Designing a minibinder for a protein-tyrosine-phosphatase from Alginatibacterium sediminis

Target sequence: MGNICRSPSAQAVLEAKLAQYGILAEVDSAGTHALKGQKPDPRGLSCAQQRGYSMKGFKSRPVIAKDFQRFDVILASDERNFRDLLEQAPASAEQKIKRIMSFTESSFDEVPDPYYGGKRGFELVLDLLEDACEGFVKTL

Starting binder: QTLAELLLEFIRALAEARRDPSAWRRAFRASKRFNEKYEEEDERAPDDDPELYAYVVRFRLAMQELRRVFDALVAARGGDGGDEDEEEFRNQ

All structures and binding outcomes here are predictions from modeled complexes, not measurements.

Q: In the starting binder, our first incumbent, Leu52 of helix 3 rests against the target's Arg120, and the terminal Gln92 against its Tyr116. Does Leu52Gln + Gln92Asn gain or lose affinity?

A: It is predicted to lose affinity, and the incumbent stays. No reliable binding mode emerges. Polar glutamine may cover the hydrocarbon stem of Arg120 less well than leucine, but either mutation could be responsible.

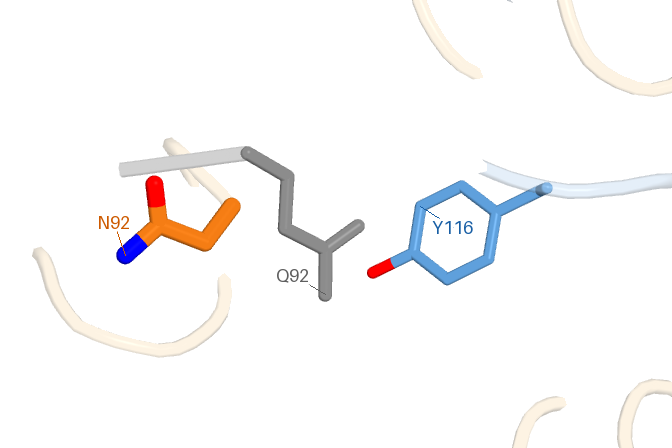
Gln92Asn by the target's Tyr116, overlaid on the incumbent's pose, with the old side chain gray, the new one orange and target residues blue. These views use one predicted model apiece and draw its polar contacts as dashes; a bond that most other predictions lack is treated as absent in the text.

Q: The binder's loop residue Asp47 pairs with the target's Lys119 and bonds through its backbone to Arg120. Binder Arg90, in helix 4, grazes target Arg80, while Gln92 meets target Tyr116. After Asp47Asn + Arg90Glu + Gln92Ser, how well does it bind?

A: Probably less well, the prediction says, so the incumbent stays. The variant's placement is uncertain. Neutral asparagine cannot form a salt bridge, which may contribute.

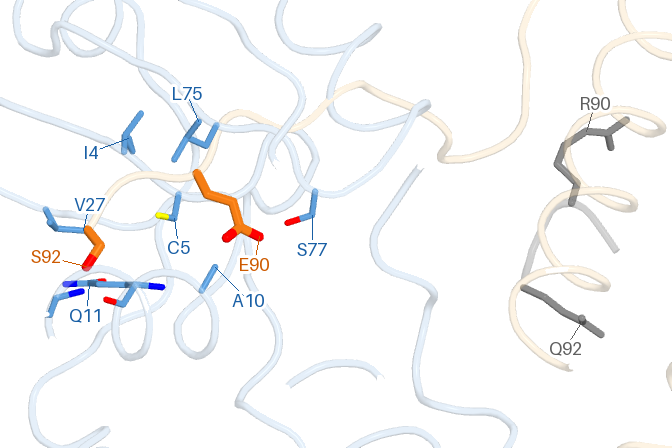
Gln92Ser + Arg90Glu overlaid on the incumbent's pose, with target residues including Ile4, Cys5, Leu75 and Ser77.

Q: On helix 3, Val57 touches the target's Phe108, and Gln64 hydrogen-bonds to the target backbone at Ser107 and Asp109. Does Val57Thr + Gln64Lys compromise recognition?

A: Yes, predicted recognition suffers, and neither mutation is kept. There is no dependable pose to inspect. Threonine's hydroxyl may suit the phenyl ring poorly, and lysine cannot reproduce an amide's bonding pattern.

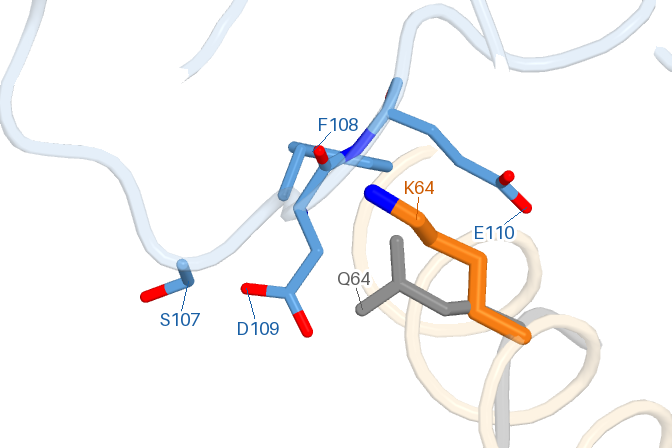
Gln64Lys overlaid on the incumbent's pose, with the target's Ser107, Phe108, Asp109 and Glu110.

Q: Arg60, also on helix 3, lies against the target's Phe108, Pro112 and Leu124 and bonds to its Asp113 backbone. One turn along, Gln64 holds the target's Ser107 and Asp109. Does Arg60Leu + Gln64Gly bind more tightly?

A: Yes, it is predicted to bind much more tightly and becomes the incumbent. Leu60 contacts Phe108, while Gly64 makes no lasting contact. The binder's Phe59 and Met63 now reach the target's Tyr116, and its Tyr38 trades packing on target Gly117 for a bond to that residue's backbone. Leucine plausibly suits this greasy patch better than a charge, and smaller side chains may let the helix settle, though the two effects cannot be separated.

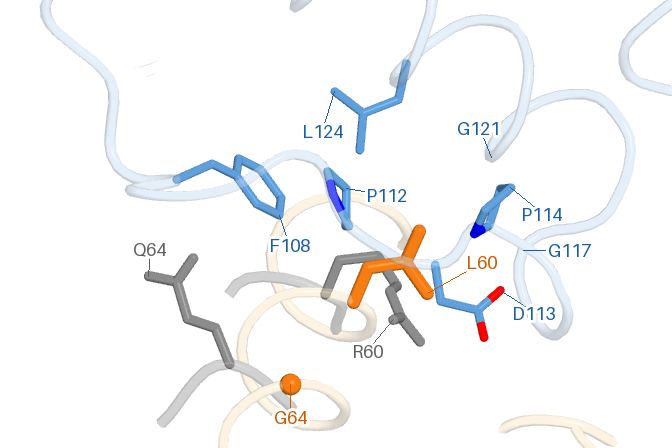
Arg60Leu + Gln64Gly with target residues including Phe108, Pro112, Asp113 and Leu124.

Q: Phe59 leans on the target's Tyr116, and its neighbor Leu60 on the target's Phe108. Does Phe59Asn + Leu60Ile leave affinity intact?

A: No, predicted affinity drops sharply, and the incumbent stands. The model finds no convincing arrangement. Asparagine gives up an aromatic surface, and isoleucine's branch near the backbone may fit the helix less comfortably.

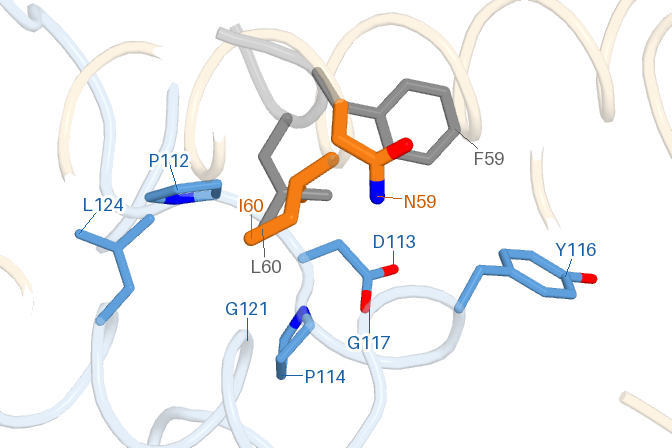
Leu60Ile + Phe59Asn with target residues including Pro112, Tyr116 and Leu124.

Q: On helix 3, Leu61 covers the target's Ser107 and Phe108, and Arg67 skims its Arg80. Binder Gln92 touches and hydrogen-bonds to target Tyr116. Judge Leu61Glu + Arg67Ile + Gln92Lys: does binding drop?

A: Yes, modeled binding falls steeply, and the variant is discarded. The pose shifts. Glu61 bonds to Ser107 and still touches Phe108, Ile67 skims Arg80, and Lys92 meets Tyr116 without the hydrogen bond. Binder residues Asn35 and Tyr38 gain contacts, but Leu60 leaves Phe108. A charge beside that ring may unsettle the hydrophobic patch.

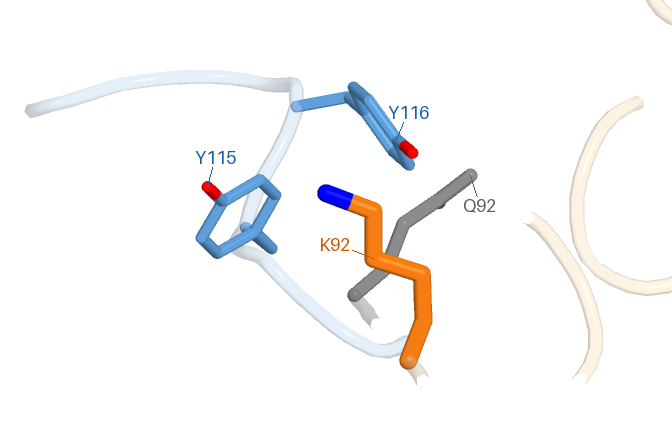
Gln92Lys with the target's Tyr115 and Tyr116.

Q: Tyr38 on helix 2 bonds to the target's Gly117 backbone. Tyr53 on helix 3 lies on the target's Leu124 and bonds to its Asp127. Does Tyr38Asn + Tyr53Glu gain or lose affinity?

A: It loses a great deal of predicted affinity, leaving the incumbent in place. No trustworthy pose is found. Asparagine may be too short to reach Gly117, and glutamate could be repelled by Asp127.

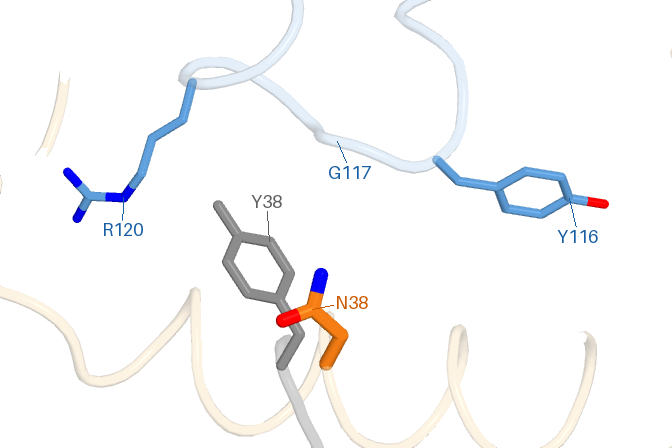
Tyr38Asn overlaid on the incumbent's pose, with the target's Tyr116, Gly117 and Arg120.

Q: The binder's loop residue Asp49 only brushes the target's Arg120, and Phe70 on helix 3 has no regular partner on the target. After Asp49Asn + Phe70Arg, how well does it bind?

A: Probably better, by prediction, and both mutations carry forward. Asn49 still brushes Arg120 and Arg70 makes no stable contact, but the binder's Asn35 gains a bond to the target's Tyr116 backbone. The mutated residues' own contacts do not explain the gain.

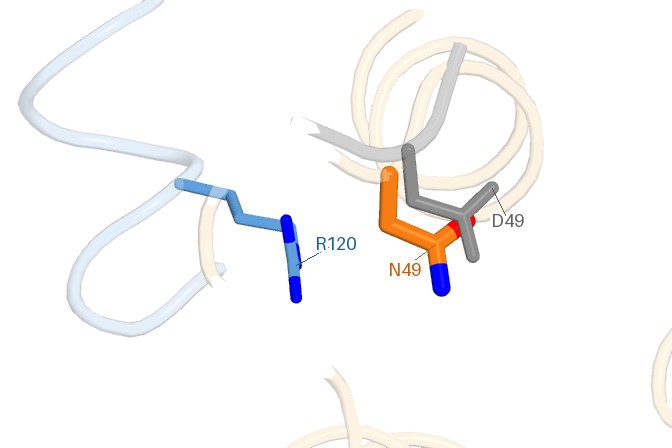
Asp49Asn with the target's Arg120.

Q: In the incumbent's helix 4, Phe89 grazes the target's Tyr116, while Arg90 forms a salt bridge with target Asp113 and a backbone bond to Tyr116. Does Phe89Tyr + Arg90Lys compromise recognition?

A: No, predicted recognition is about the same, and the incumbent is retained. Neither new residue holds on to the target, suggesting that these contacts are dispensable.

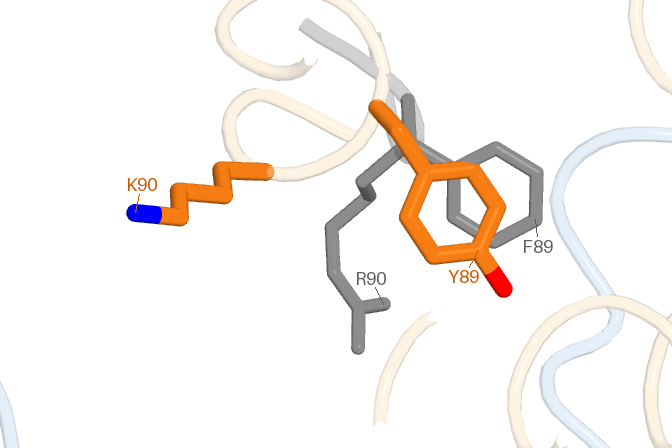
Arg90Lys + Phe89Tyr, with the old binder overlaid on the new pose and no target residue near enough to draw.

Q: The target's Tyr116 is met by Asn35 on helix 2, which also bonds to its backbone, by Phe59, and faintly by Gln92. Does Asn35Val + Phe59Val + Gln92Trp bind more tightly?

A: No, binding is expected to be far weaker, and nothing is adopted. The binder cannot be placed with confidence. Valine has neither asparagine's bonding amide nor phenylalanine's reach, so the hold on Tyr116 may loosen.

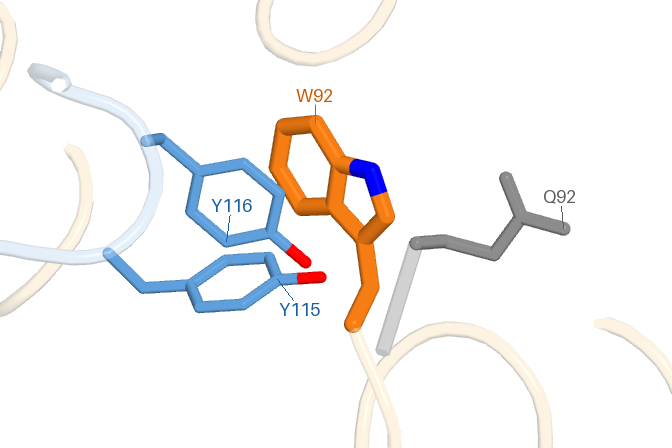
Gln92Trp overlaid on the incumbent's pose, with the target's Tyr115 and Tyr116.

Q: Asp42 on helix 2 forms a salt bridge with the target's Arg120, and Leu61 sits on the target's Ser107 and Phe108. Does Asp42Pro + Leu61Lys leave affinity intact?

A: No, computed affinity falls heavily, so the incumbent remains. The pose is unresolved. Proline removes the charge pair and may distort the helix, while lysine, like glutamate earlier, brings charge to a hydrophobic contact.

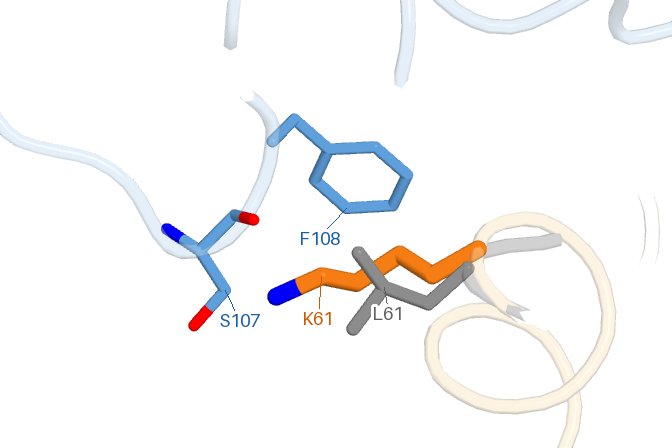
Leu61Lys overlaid on the incumbent's pose, with the target's Ser107 and Phe108.

Q: Ile11 and Glu16 on helix 1 make no sustained target contact, and Gln92 just reaches the target's Tyr116. Judge Ile11Glu + Glu16Ala + Gln92Phe: does binding drop?

A: No, predicted binding climbs, and this variant becomes the incumbent. Glu11 and Ala16 remain off the interface, and Phe92 only grazes Tyr116. The contacts offer no explanation; an effect on the binder's own fold is possible.

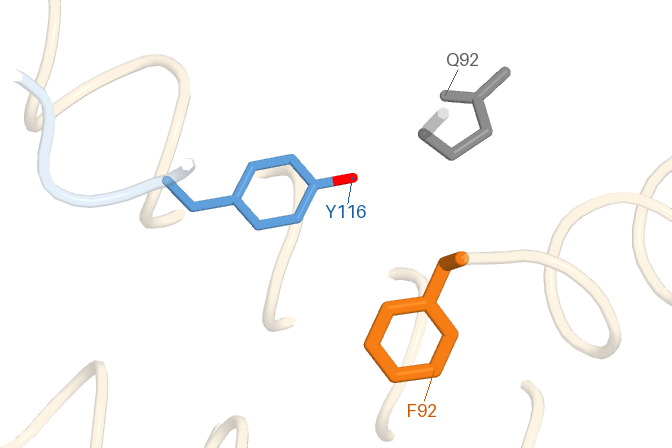
Gln92Phe with the target's Tyr116, the old binder overlaid on the new pose.

Q: On helix 3, Arg67 now forms a salt bridge with the target's Asp113, and Arg68 with its Asp109 and Glu110. Binder Phe92 grazes target Tyr116. Does Arg67Phe + Arg68Glu + Phe92Met gain or lose affinity?

A: It is predicted to lose much affinity and is set aside. Phe67 reaches Tyr116 and Met92 brushes it, but the binder's Asn35 stops packing there. Glu68 lies near the like-charged Glu110. Replacing attraction with repulsion along this acidic loop is a likely cost.

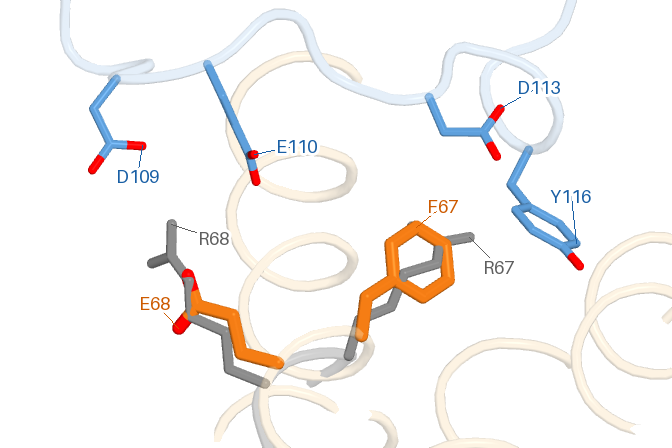
Arg67Phe + Arg68Glu with the target's Asp109, Glu110, Asp113 and Tyr116.

Q: Leu60 nestles against the target's Phe108 and Pro112, and Phe92 is in faint contact with its Tyr116. After Leu60Phe + Phe92Gln, how well does the binder bind?

A: Probably much less well, according to the model, and the incumbent holds. Phe60 keeps leucine's partners and spreads to the target's Asp113, Pro114, Gly117, Gly121 and Leu124, while Gln92 rests on Tyr116. Binder Asp42 gains target Lys119, but Met63 leaves Tyr116, and Arg67 switches its salt bridge from Asp113 to Glu110. The larger ring may displace its neighbors despite touching more, though reverting position 92 could also contribute.

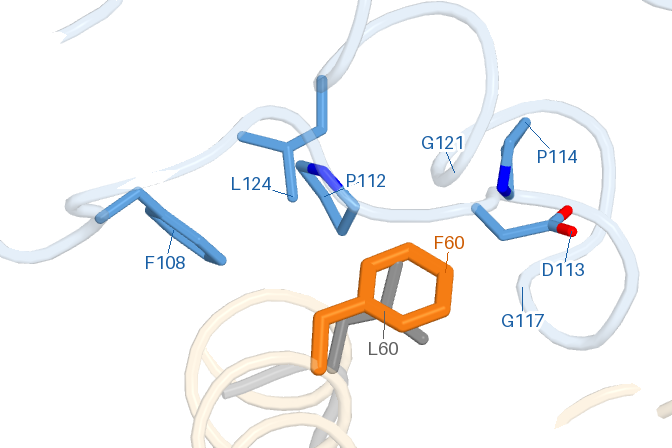
Leu60Phe with target residues including Phe108, Pro112, Pro114 and Leu124.

Q: Asn35 touches the target's Tyr116 and bonds to its backbone, while Asp47 uses its own backbone to bond to target Arg120. Does Asn35Ser + Asp47Tyr compromise recognition?

A: Yes, modeled recognition is badly compromised, and the incumbent is unchanged. Ser35 makes no steady contact, Tyr47 lies on the target's Glu123 instead of bonding to Arg120, and binder Tyr38 loses its bond to target Gly117. Serine may be too short, and tyrosine may reposition the loop.

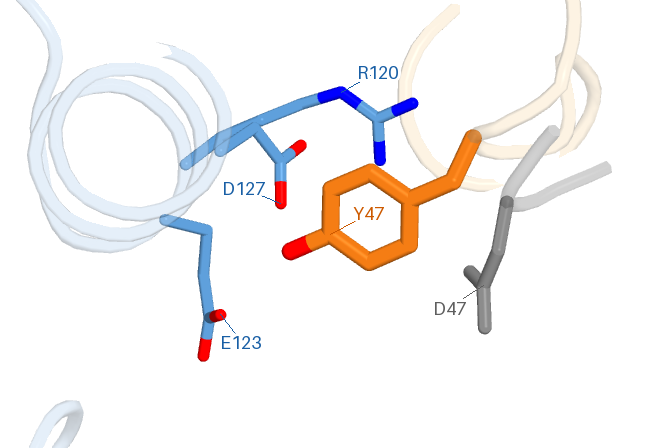
Asp47Tyr with the target's Arg120, Glu123 and Asp127, the old binder overlaid on the new pose.

Q: Tyr38 both touches and bonds to the target's Gly117, and Tyr53 spans the target's Leu124 and Asp127. Does Tyr38Gln + Tyr53Trp bind more tightly?

A: No, predicted binding is far weaker, and both tyrosines stay. No credible pose results. Glutamine lacks the flat ring, while tryptophan is bulkier and lacks the hydroxyl, so both sites may need tyrosine's combination of shape and bonding.

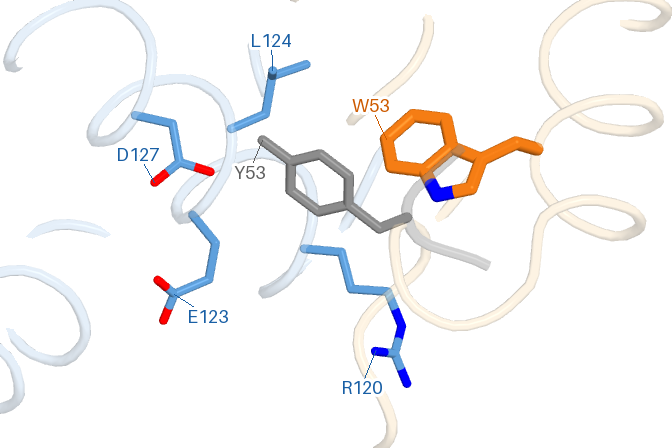
Tyr53Trp overlaid on the incumbent's pose, with the target's Arg120, Glu123, Leu124 and Asp127.

Q: The backbone of the binder's loop residue Pro46 bonds to the target's Arg120, and Val56 on helix 3 fits against target Gly117 and Arg120. Does Pro46Tyr + Val56His leave affinity intact?

A: No, a large drop is predicted, and the incumbent survives. The binding geometry is uncertain. Histidine may crowd the space that valine fills, and losing proline may relax the loop.

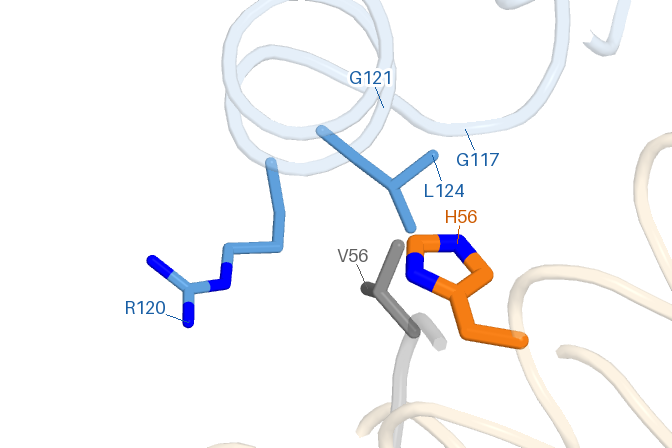
Val56His with the target's Gly117, Arg120, Gly121 and Leu124.

Q: The binder's loop residue Ala45 skims the target's Arg120, Tyr53 engages target Leu124 and Asp127, and Arg68 pairs with target Asp109 and Glu110. Judge Ala45Arg + Tyr53Leu + Arg68Thr: does binding drop?

A: Yes, computed binding drops markedly, and the variant is not kept. None of the new residues contacts the target consistently, and binder Arg67 loses its salt bridge to target Asp113. Losing anchors at both ends of helix 3 plausibly accounts for this.

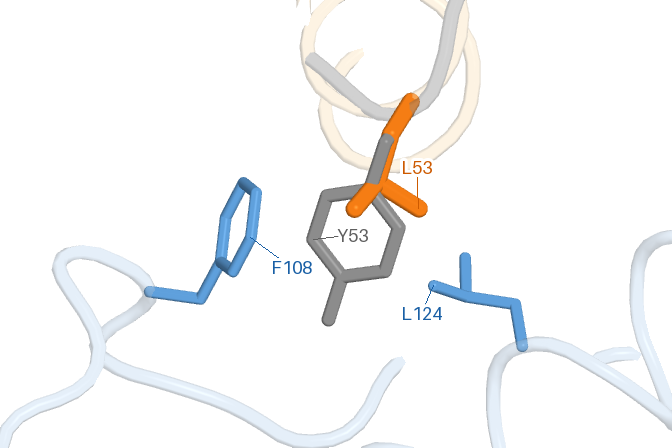
Tyr53Leu with the target's Phe108 and Leu124, the old binder overlaid on the new pose.

Q: Which design is best overall?

A: The last incumbent, carrying Ile11Glu + Glu16Ala + Asp49Asn + Arg60Leu + Gln64Gly + Phe70Arg + Gln92Phe. It is predicted to bind far better than the start, with a confidently modeled interface.

Final sequence: QTLAELLLEFERALAAARRDPSAWRRAFRASKRFNEKYEEEDERAPDDNPELYAYVVRFLLAMGELRRVRDALVAARGGDGGDEDEEEFRNF

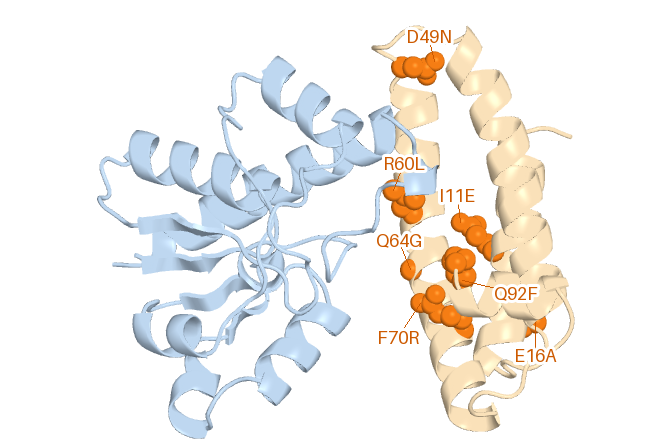
The final complex, with the target pale blue, the binder pale orange and side chains that differ from the start as orange spheres.

Q: What does this target want from a binder?

A: Every variant combines mutations, so preferences at single positions are inferences. The predictions favor a hydrophobic face on helix 3: Val57, Leu60 and Leu61 against the target's Phe108, and Phe59 and Met63 against its Tyr116. The largest gain pairs a medium-sized aliphatic residue at 60 with glycine at 64.

Around this face, they favor side chains that both pack and hydrogen-bond: Asn35 at the target's Tyr116, Tyr38 at its Gly117, and Tyr53 at its Leu124 and Asp127. The target's Arg120 is best served by acidic Asp42, the backbone of Pro46 and Asp47, and nonpolar Leu52 and Val56. Its acidic Asp109, Glu110 and Asp113 suit arginines at binder positions 67 and 68.

The predictions disfavor variants with charge at 61, extra bulk at 56 or 60, small residues at 59, replacements for Asn35 or either interface tyrosine, or loss of the arginines at 67 and 68. Positions 89 and 90 tolerate conservative changes, and Arg70 is accepted despite lying near the target's like-charged Arg80. A well-fitting side chain appears to matter more than one that touches more of the target.